User: A tryptophan sits among the charged residues of a helical site on my target, a DUF1059 domain-containing protein. How does my nanobody meet it?

Target: MKTMTCRQLGGPCDLAHRGKTHDDVINAQDQHLKQAEKDGDAAHQPARDEMKGRWRHPKKSLGWYRDMKQAFAALPED

Starting nanobody: QVQLVESGGGLVQPGRSLRLSCAASGYSDLLFYMAWYRQAPGKQRELVASIPRFGDAYYADSVKGRFTISRDNGKNTVYLQMNSLKPEDTAVYYCNVFSDDYWGQGTQVTVSS

Modelled complex:
Amino acid sequence: MKTMTCRQLGGPCDLAHRGKTHDDVINAQDQHLKQAEKDGDAAHQPARDEMKGRWRHPKKSLGWYRDMKQAFAALPED
Amino acid sequence: QVQLVESGGGLVQPGRSLRLSCAASGYSDLLFYMAWYRQAPGKQRELVASIPRFGDAYYADSVKGRFTISRDNGKNTVYLQMNSLKPEDTAVYYCNVFSDDYWGQGTQVTVSS
Repeated sequence: MKTMTCRQLGGPCDLAHRGKTHDDVINAQDQHLKQAEKDGDAAHQPARDEMKGRWRHPKKSLGWYRDMKQAFAALPED
Repeated sequence: QVQLVESGGGLVQPGRSLRLSCAASGYSDLLFYMAWYRQAPGKQRELVASIPRFGDAYYADSVKGRFTISRDNGKNTVYLQMNSLKPEDTAVYYCNVFSDDYWGQGTQVTVSS
């Protein structure tokens, strides 16, 4: 298990996500951004919009995905 | 290296449905994101729908409400349910991942009365 925050995943806050893999924390971040949008949280809206844009432009999002994978791999175990 | 195999195309009458499948094999970060493109004769290849491993699907305006993309992350398979087909949907449909280098052979969809 490792811990990666919203800020480390490109967001504006320090909410911690725990996961066994980079996919786990990326999924948790996506859910967090979705919930923030539903709640009308303006501080998270730019991050939410950026994440939505990644799904529409797969060639442009591969670099971000690989960066998050590398960042997760470099984290210490909990 | 990724290999993509599309299936499920065919000749159908307007208003009918088809379900396309694309099986991806091999390991790659590119499988984070899967998509369907189509190319009609004389036109550029265009994005029809896409789906990330986690997150919301995207649809071209021309297919919204009629097509549904889904994926099975455990099998690295993406599906395209195509309802209310129109002659304008006639094209070769291609499955793709995060790279311009990995395309399947495509599957022909023909909608004609």

Advisor: That is the target's Trp55, with each chain numbered sequentially rather than by an antibody scheme. The binder's Phe32, Tyr33 and Pro52 lie against it, while salt bridges involve binder residues Asp29, Arg53, Asp56 and Asp100. Every structure and every effect on binding here is computed by a predictive model, not measured.

User: In CDR2, the binder's Tyr58 rests against target Arg56. What does Tyr58Arg do?

Advisor: The design ranks worse, so the starting sequence remains the incumbent. No reliable binding arrangement emerges. Placing one arginine beside another may be unfavorable, as may losing the aromatic ring.

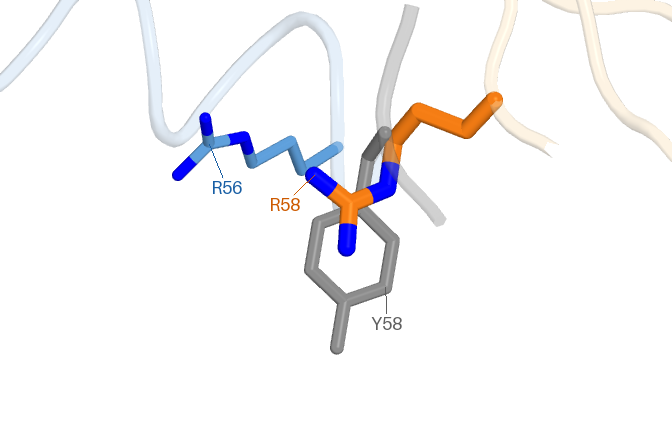
Tyr58Arg beside target Arg56, with the old side chain gray, the new one orange and target residues blue. Each close-up shows one of several predicted models, with close polar atoms joined by dashes; the text follows the consensus of the predictions, so the two can differ.

User: Asp29 in CDR1 touches target Tyr65 and Arg66, and forms salt bridges with Arg66 and Lys69. What about Asp29Ile?

Advisor: The predicted effect is negative, and the binder's placement becomes uncertain. Isoleucine cannot pair with those positive charges, which probably accounts for the loss.

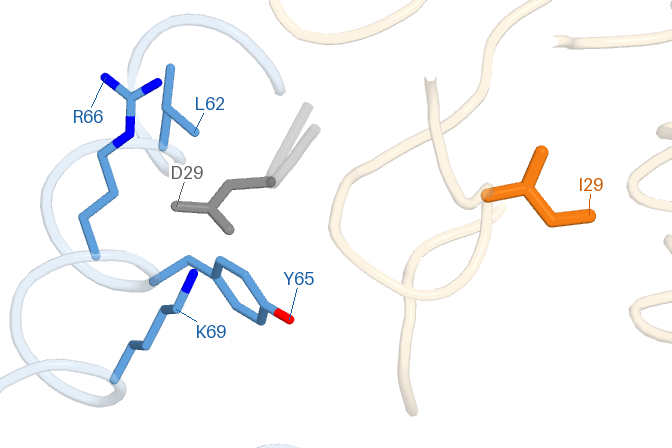
Asp29Ile laid onto the earlier pose, with target Leu62, Tyr65, Arg66 and Lys69.

User: Suppose Phe32Tyr in CDR1 and Pro52Leu in CDR2 come together. Both old residues touch target Trp55, and Phe32 also meets Tyr65.

Advisor: The pair ranks better and is carried forward. Tyr32 lies against target Ser61, Leu62 and Tyr65, and Leu52 against Arg54 and Trp55. Elsewhere, binder Phe54 reaches target Ile26, and binder Tyr58 shifts from Arg56 to Trp55. The binder gives up Tyr33's hydrogen bond to the Trp55 backbone and Asp100's salt bridge to Lys59. Broader packing may outweigh those losses, but this design cannot separate the two replacements.

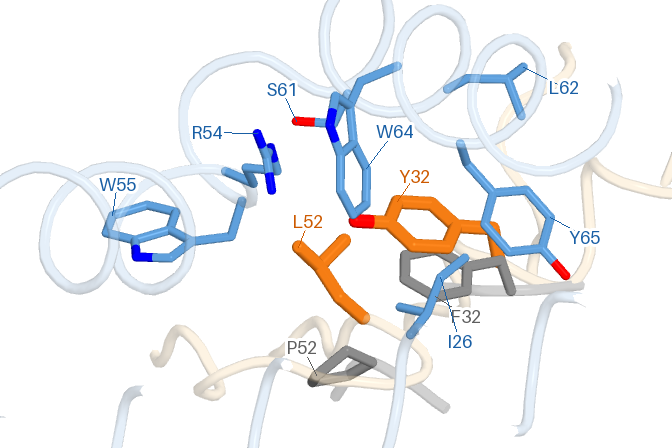
Phe32Tyr and Pro52Leu among target Ile26, Arg54, Trp55, Ser61, Leu62, Trp64 and Tyr65.

User: With Tyr32 now on target Ser61, Leu62 and Tyr65, how does Tyr32Asp fare?

Advisor: It brings a large predicted loss, with no dependable pose. A short, charged side chain probably cannot cover the surface that the ring occupies.

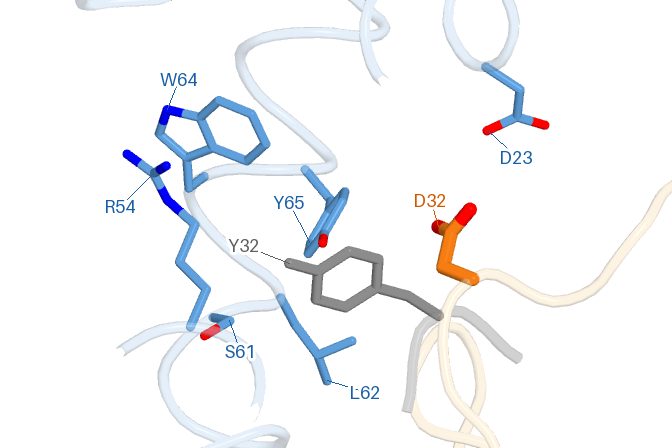
Tyr32Asp with target Asp23, Arg54, Ser61, Leu62, Trp64 and Tyr65.

User: In CDR3, Phe98 contacts target Pro58 and Lys59. What happens with Phe98Leu?

Advisor: This design is predicted to bind more tightly and becomes the incumbent. Leu98 keeps both contacts and adds target Leu62, suggesting that a branched side chain fits well in the present surroundings.

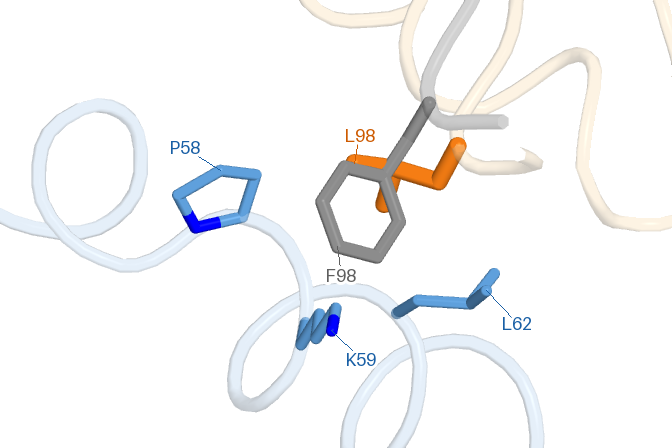
Phe98Leu beside target Pro58, Lys59 and Leu62.

User: And Tyr32Phe, at the position touching target Ser61, Leu62 and Tyr65?

Advisor: It ranks far worse, and the binder cannot be placed with confidence. Although the starting design has phenylalanine here, the hydroxyl appears important alongside binder Leu52 and Leu98. The incumbent's contacts do not show why.

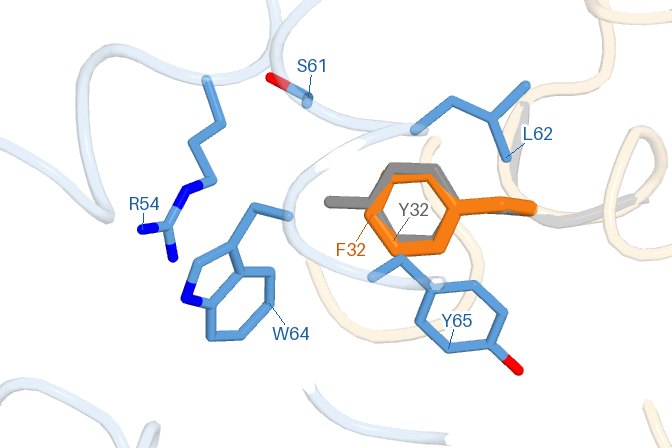
Tyr32Phe laid onto the earlier pose, with target Arg54, Ser61, Leu62, Trp64 and Tyr65.

User: Arg53 in CDR2 forms a salt bridge with target Asp23 and leans on Tyr65. What does Arg53Lys give?

Advisor: A predicted gain, and the replacement is kept. Lys53 retains the salt bridge and now packs against Asp23 instead of Tyr65. Its smaller charged tip may sit more comfortably by the carboxylate.

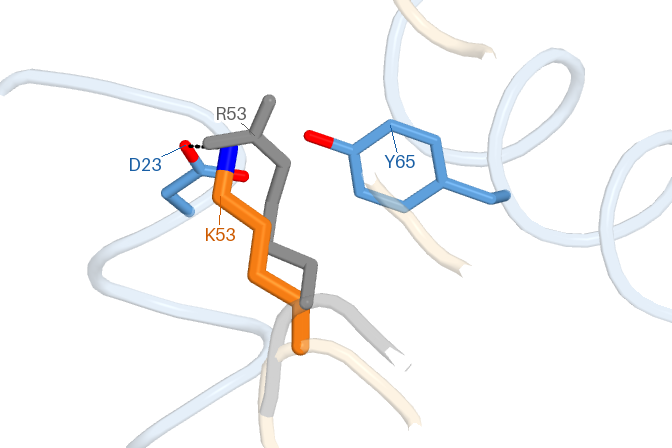
Arg53Lys with target Asp23 and Tyr65.

User: Tyr33 in CDR1 now touches target Pro58. How about Tyr33Leu?

Advisor: The predicted effect is positive, so Leu33 joins the incumbent. It settles against target Trp55, as does the binder's framework residue Leu47. Binder Tyr32 gains a hydrogen bond to target Arg54 and contact with Trp64, while binder Leu98 leaves Lys59. The smaller side chain plausibly lets its neighbors close around the tryptophan.

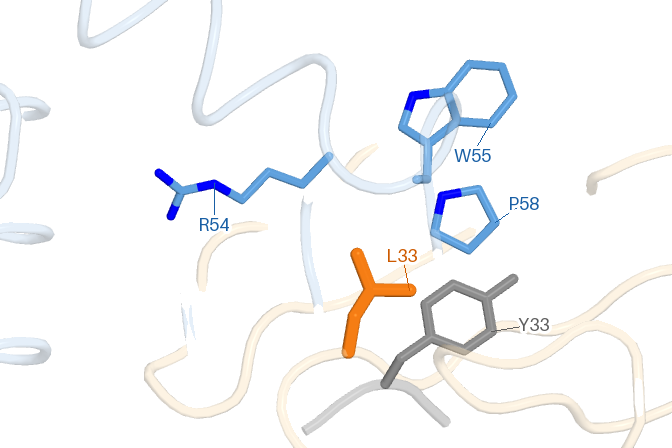
Tyr33Leu beside target Arg54, Trp55 and Pro58.

User: Binder Tyr58 lies on target Trp55 in this incumbent. What does Tyr58Arg do here?

Advisor: The design is predicted to bind much more weakly. Arg58 still touches Trp55, and binder Leu52 and Phe54 gain contacts with target Trp55 and Tyr65, respectively. However, binder Leu33 loses Trp55, and Tyr32 loses its hydrogen bond to target Arg54 and its contact with Trp64. Arginine fares worse in both settings, suggesting that the tyrosine helps seat the binder.

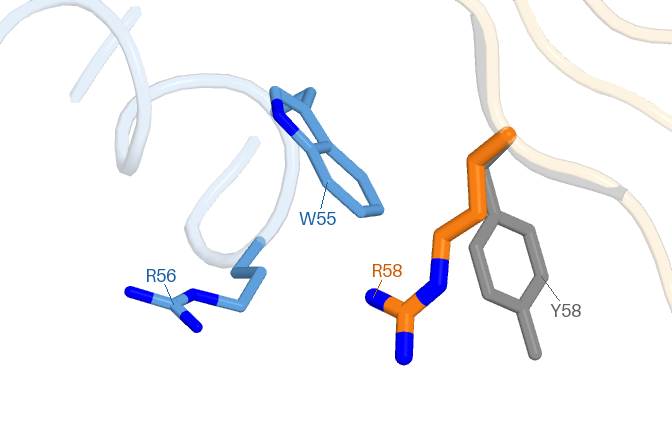
Tyr58Arg with target Trp55 and Arg56, the old binder laid onto the new pose.

User: Binder Leu98 now touches only target Pro58. What if Leu98Phe restores the ring?

Advisor: That ranks better, and Phe98 is carried forward. It reaches target Trp55 as well as Pro58. The preference has reversed since Lys53 and Leu33 entered the binder, perhaps because the smaller residue at 33 leaves the ring a path to the tryptophan.

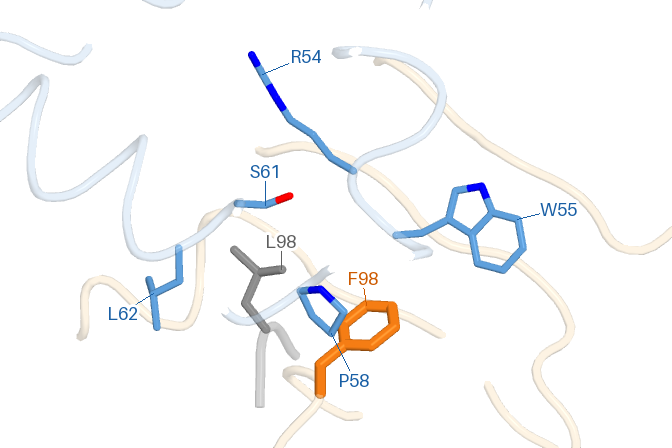
Leu98Phe among target Arg54, Trp55, Pro58, Ser61 and Leu62.

User: Leu52 in CDR2 now sits against target Met51 and Arg54. What follows from Leu52Asn?

Advisor: A large predicted loss. Asn52 only grazes target Trp55, and binder Tyr32 loses Trp64. Binder Asp56 leaves Met51 and comes near the like charge of target Asp30. Leucine's nonpolar packing probably holds this loop in position.

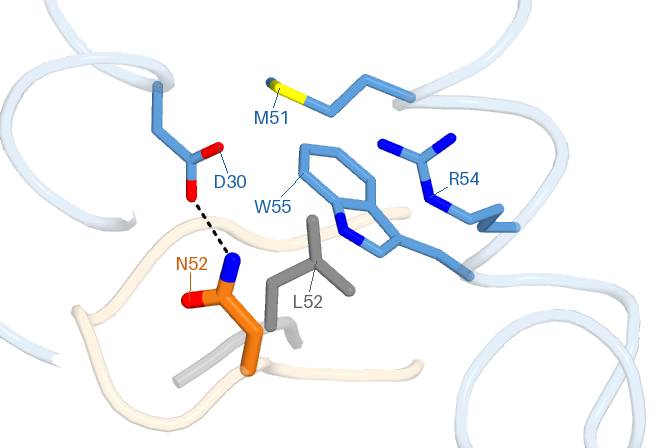
Leu52Asn with target Asp30, Met51, Arg54 and Trp55.

User: Asp56, also in CDR2, forms a salt bridge with target Arg48 and touches Met51. What about Asp56Trp?

Advisor: The predicted effect is strongly negative. Trp56 lies along target Lys34, Arg48 and Lys52 and hydrogen-bonds to the Lys52 backbone. Yet the salt bridge is gone, and binder Tyr32 trades target Arg54 and Trp64 for Ser61. The added surface apparently cannot repay those losses.

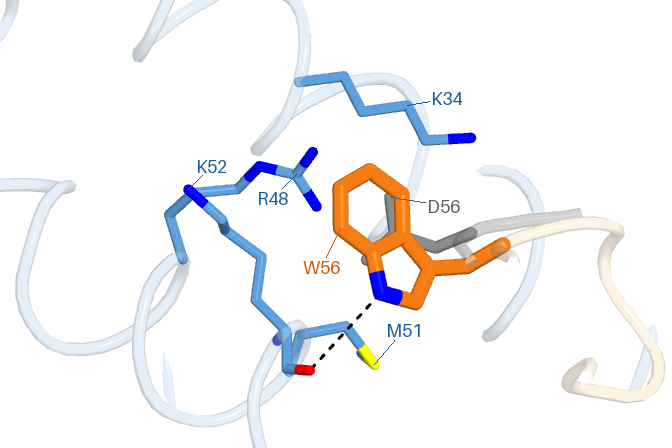
Asp56Trp among target Lys34, Arg48, Met51 and Lys52.

User: Binder Tyr32 hydrogen-bonds to target Arg54 and nestles against Arg54, Trp64 and Tyr65. How does Tyr32Ala compare?

Advisor: It ranks far below the incumbent and yields no trustworthy pose. Alanine lacks both ring and hydroxyl, and the variants at this position together suggest that both matter.

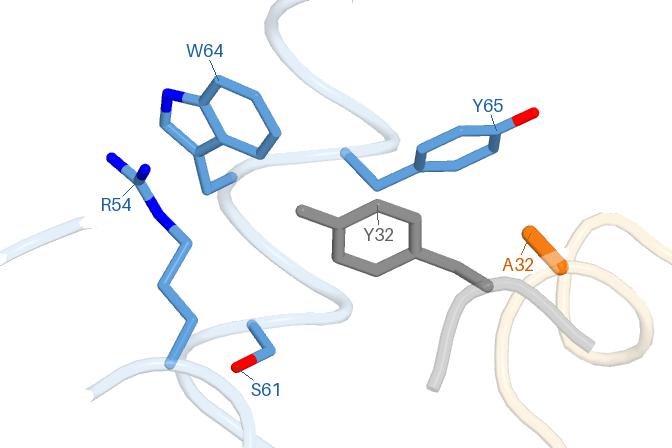
Tyr32Ala with target Arg54, Ser61, Trp64 and Tyr65.

User: Returning to binder Asp56, paired with target Arg48 and touching Met51, what does Asp56Leu do?

Advisor: Much weaker binding is predicted, and the geometry of the complex is uncertain. Like tryptophan, leucine removes the negative charge, which points to the salt bridge as the likely requirement.

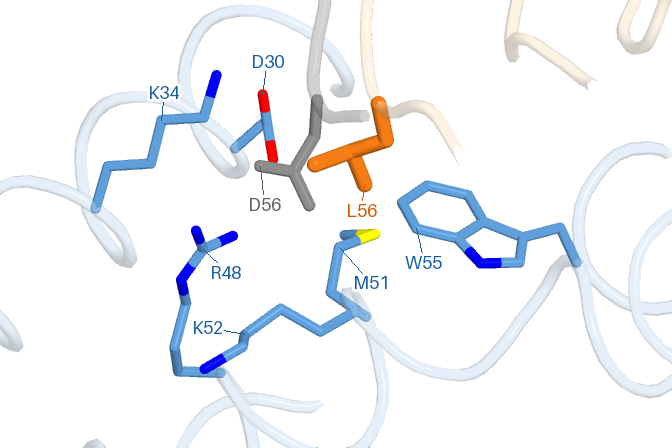
Asp56Leu with target Asp30, Lys34, Arg48, Met51, Lys52 and Trp55.

User: What about Leu52His with Tyr58Ser? Leu52 contacts target Met51 and Arg54, and Tyr58 contacts target Trp55.

Advisor: Together they rank far worse. His52 merely brushes target Asp30 and Trp55. Ser58 still meets Trp55, but binder Leu47 loses it, and Tyr32 loses target Trp64. Binder Asp56 again moves from Met51 toward Asp30. The resemblance to Leu52Asn hints at position 52, though either replacement could contribute.

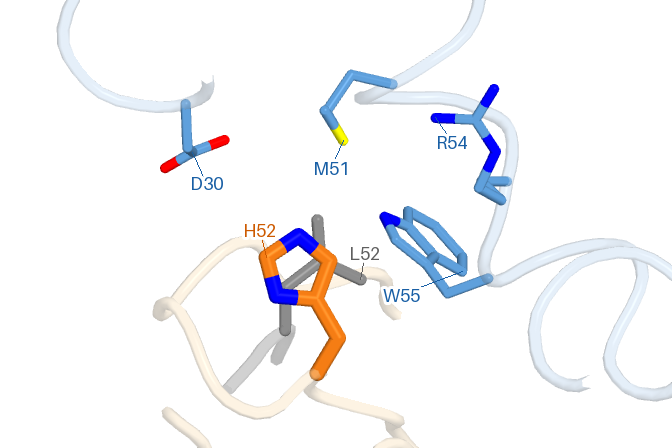
Leu52His beside target Asp30, Met51, Arg54 and Trp55.

User: Leu30 in CDR1 rests on target Leu62. What is the effect of Leu30Lys?

Advisor: It is a predicted loss, so the incumbent stands. Lys30 makes only glancing contact with target Leu62 and Arg66. It probably sacrifices a nonpolar contact while bringing positive charge near an arginine.

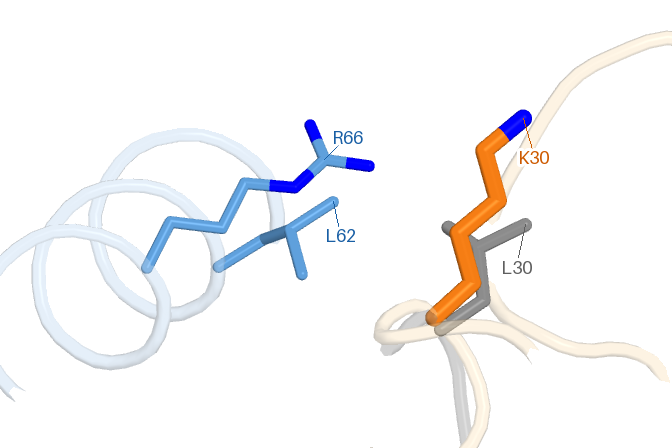
Leu30Lys with target Leu62 and Arg66.

User: Which design is best overall?

Advisor: The one carrying Phe32Tyr, Tyr33Leu, Pro52Leu and Arg53Lys. It ranks far better than the start, and its interface is predicted with confidence.

Its sequence: QVQLVESGGGLVQPGRSLRLSCAASGYSDLLYLMAWYRQAPGKQRELVASILKFGDAYYADSVKGRFTISRDNGKNTVYLQMNSLKPEDTAVYYCNVFSDDYWGQGTQVTVSS

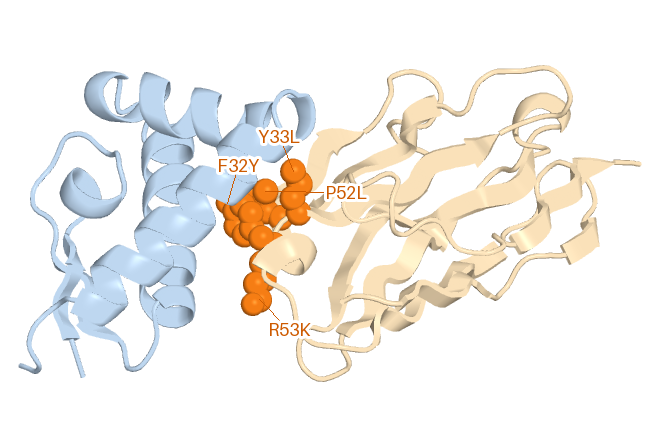
The whole final complex, with the target pale blue, the binder pale orange and side chains that differ from the start as orange spheres.

User: So what does this target want from a binder?

Advisor: The predictions favor enclosing target Trp55 with nonpolar and aromatic side chains, here the binder's Leu33, Leu47, Tyr58 and Phe98. Whether leucine or phenylalanine suits position 98 depends on the rest of the binder. They also favor tyrosine at 32, packing against target Arg54, Trp64 and Tyr65 and hydrogen-bonding to Arg54. Leucine is preferred at 52, against target Met51 and Arg54, and at 30, against target Leu62.

Around that core, the favored charges are complementary: binder Asp29 with target Arg66 and Lys69, binder Asp56 with target Arg48, and binder Lys53 with target Asp23, where binder Phe54 also packs.

The predictions argue against trading either aspartate for a hydrophobic residue, putting polar side chains at 30 or 52, placing arginine at 58, or stripping Tyr32 of its hydroxyl or ring.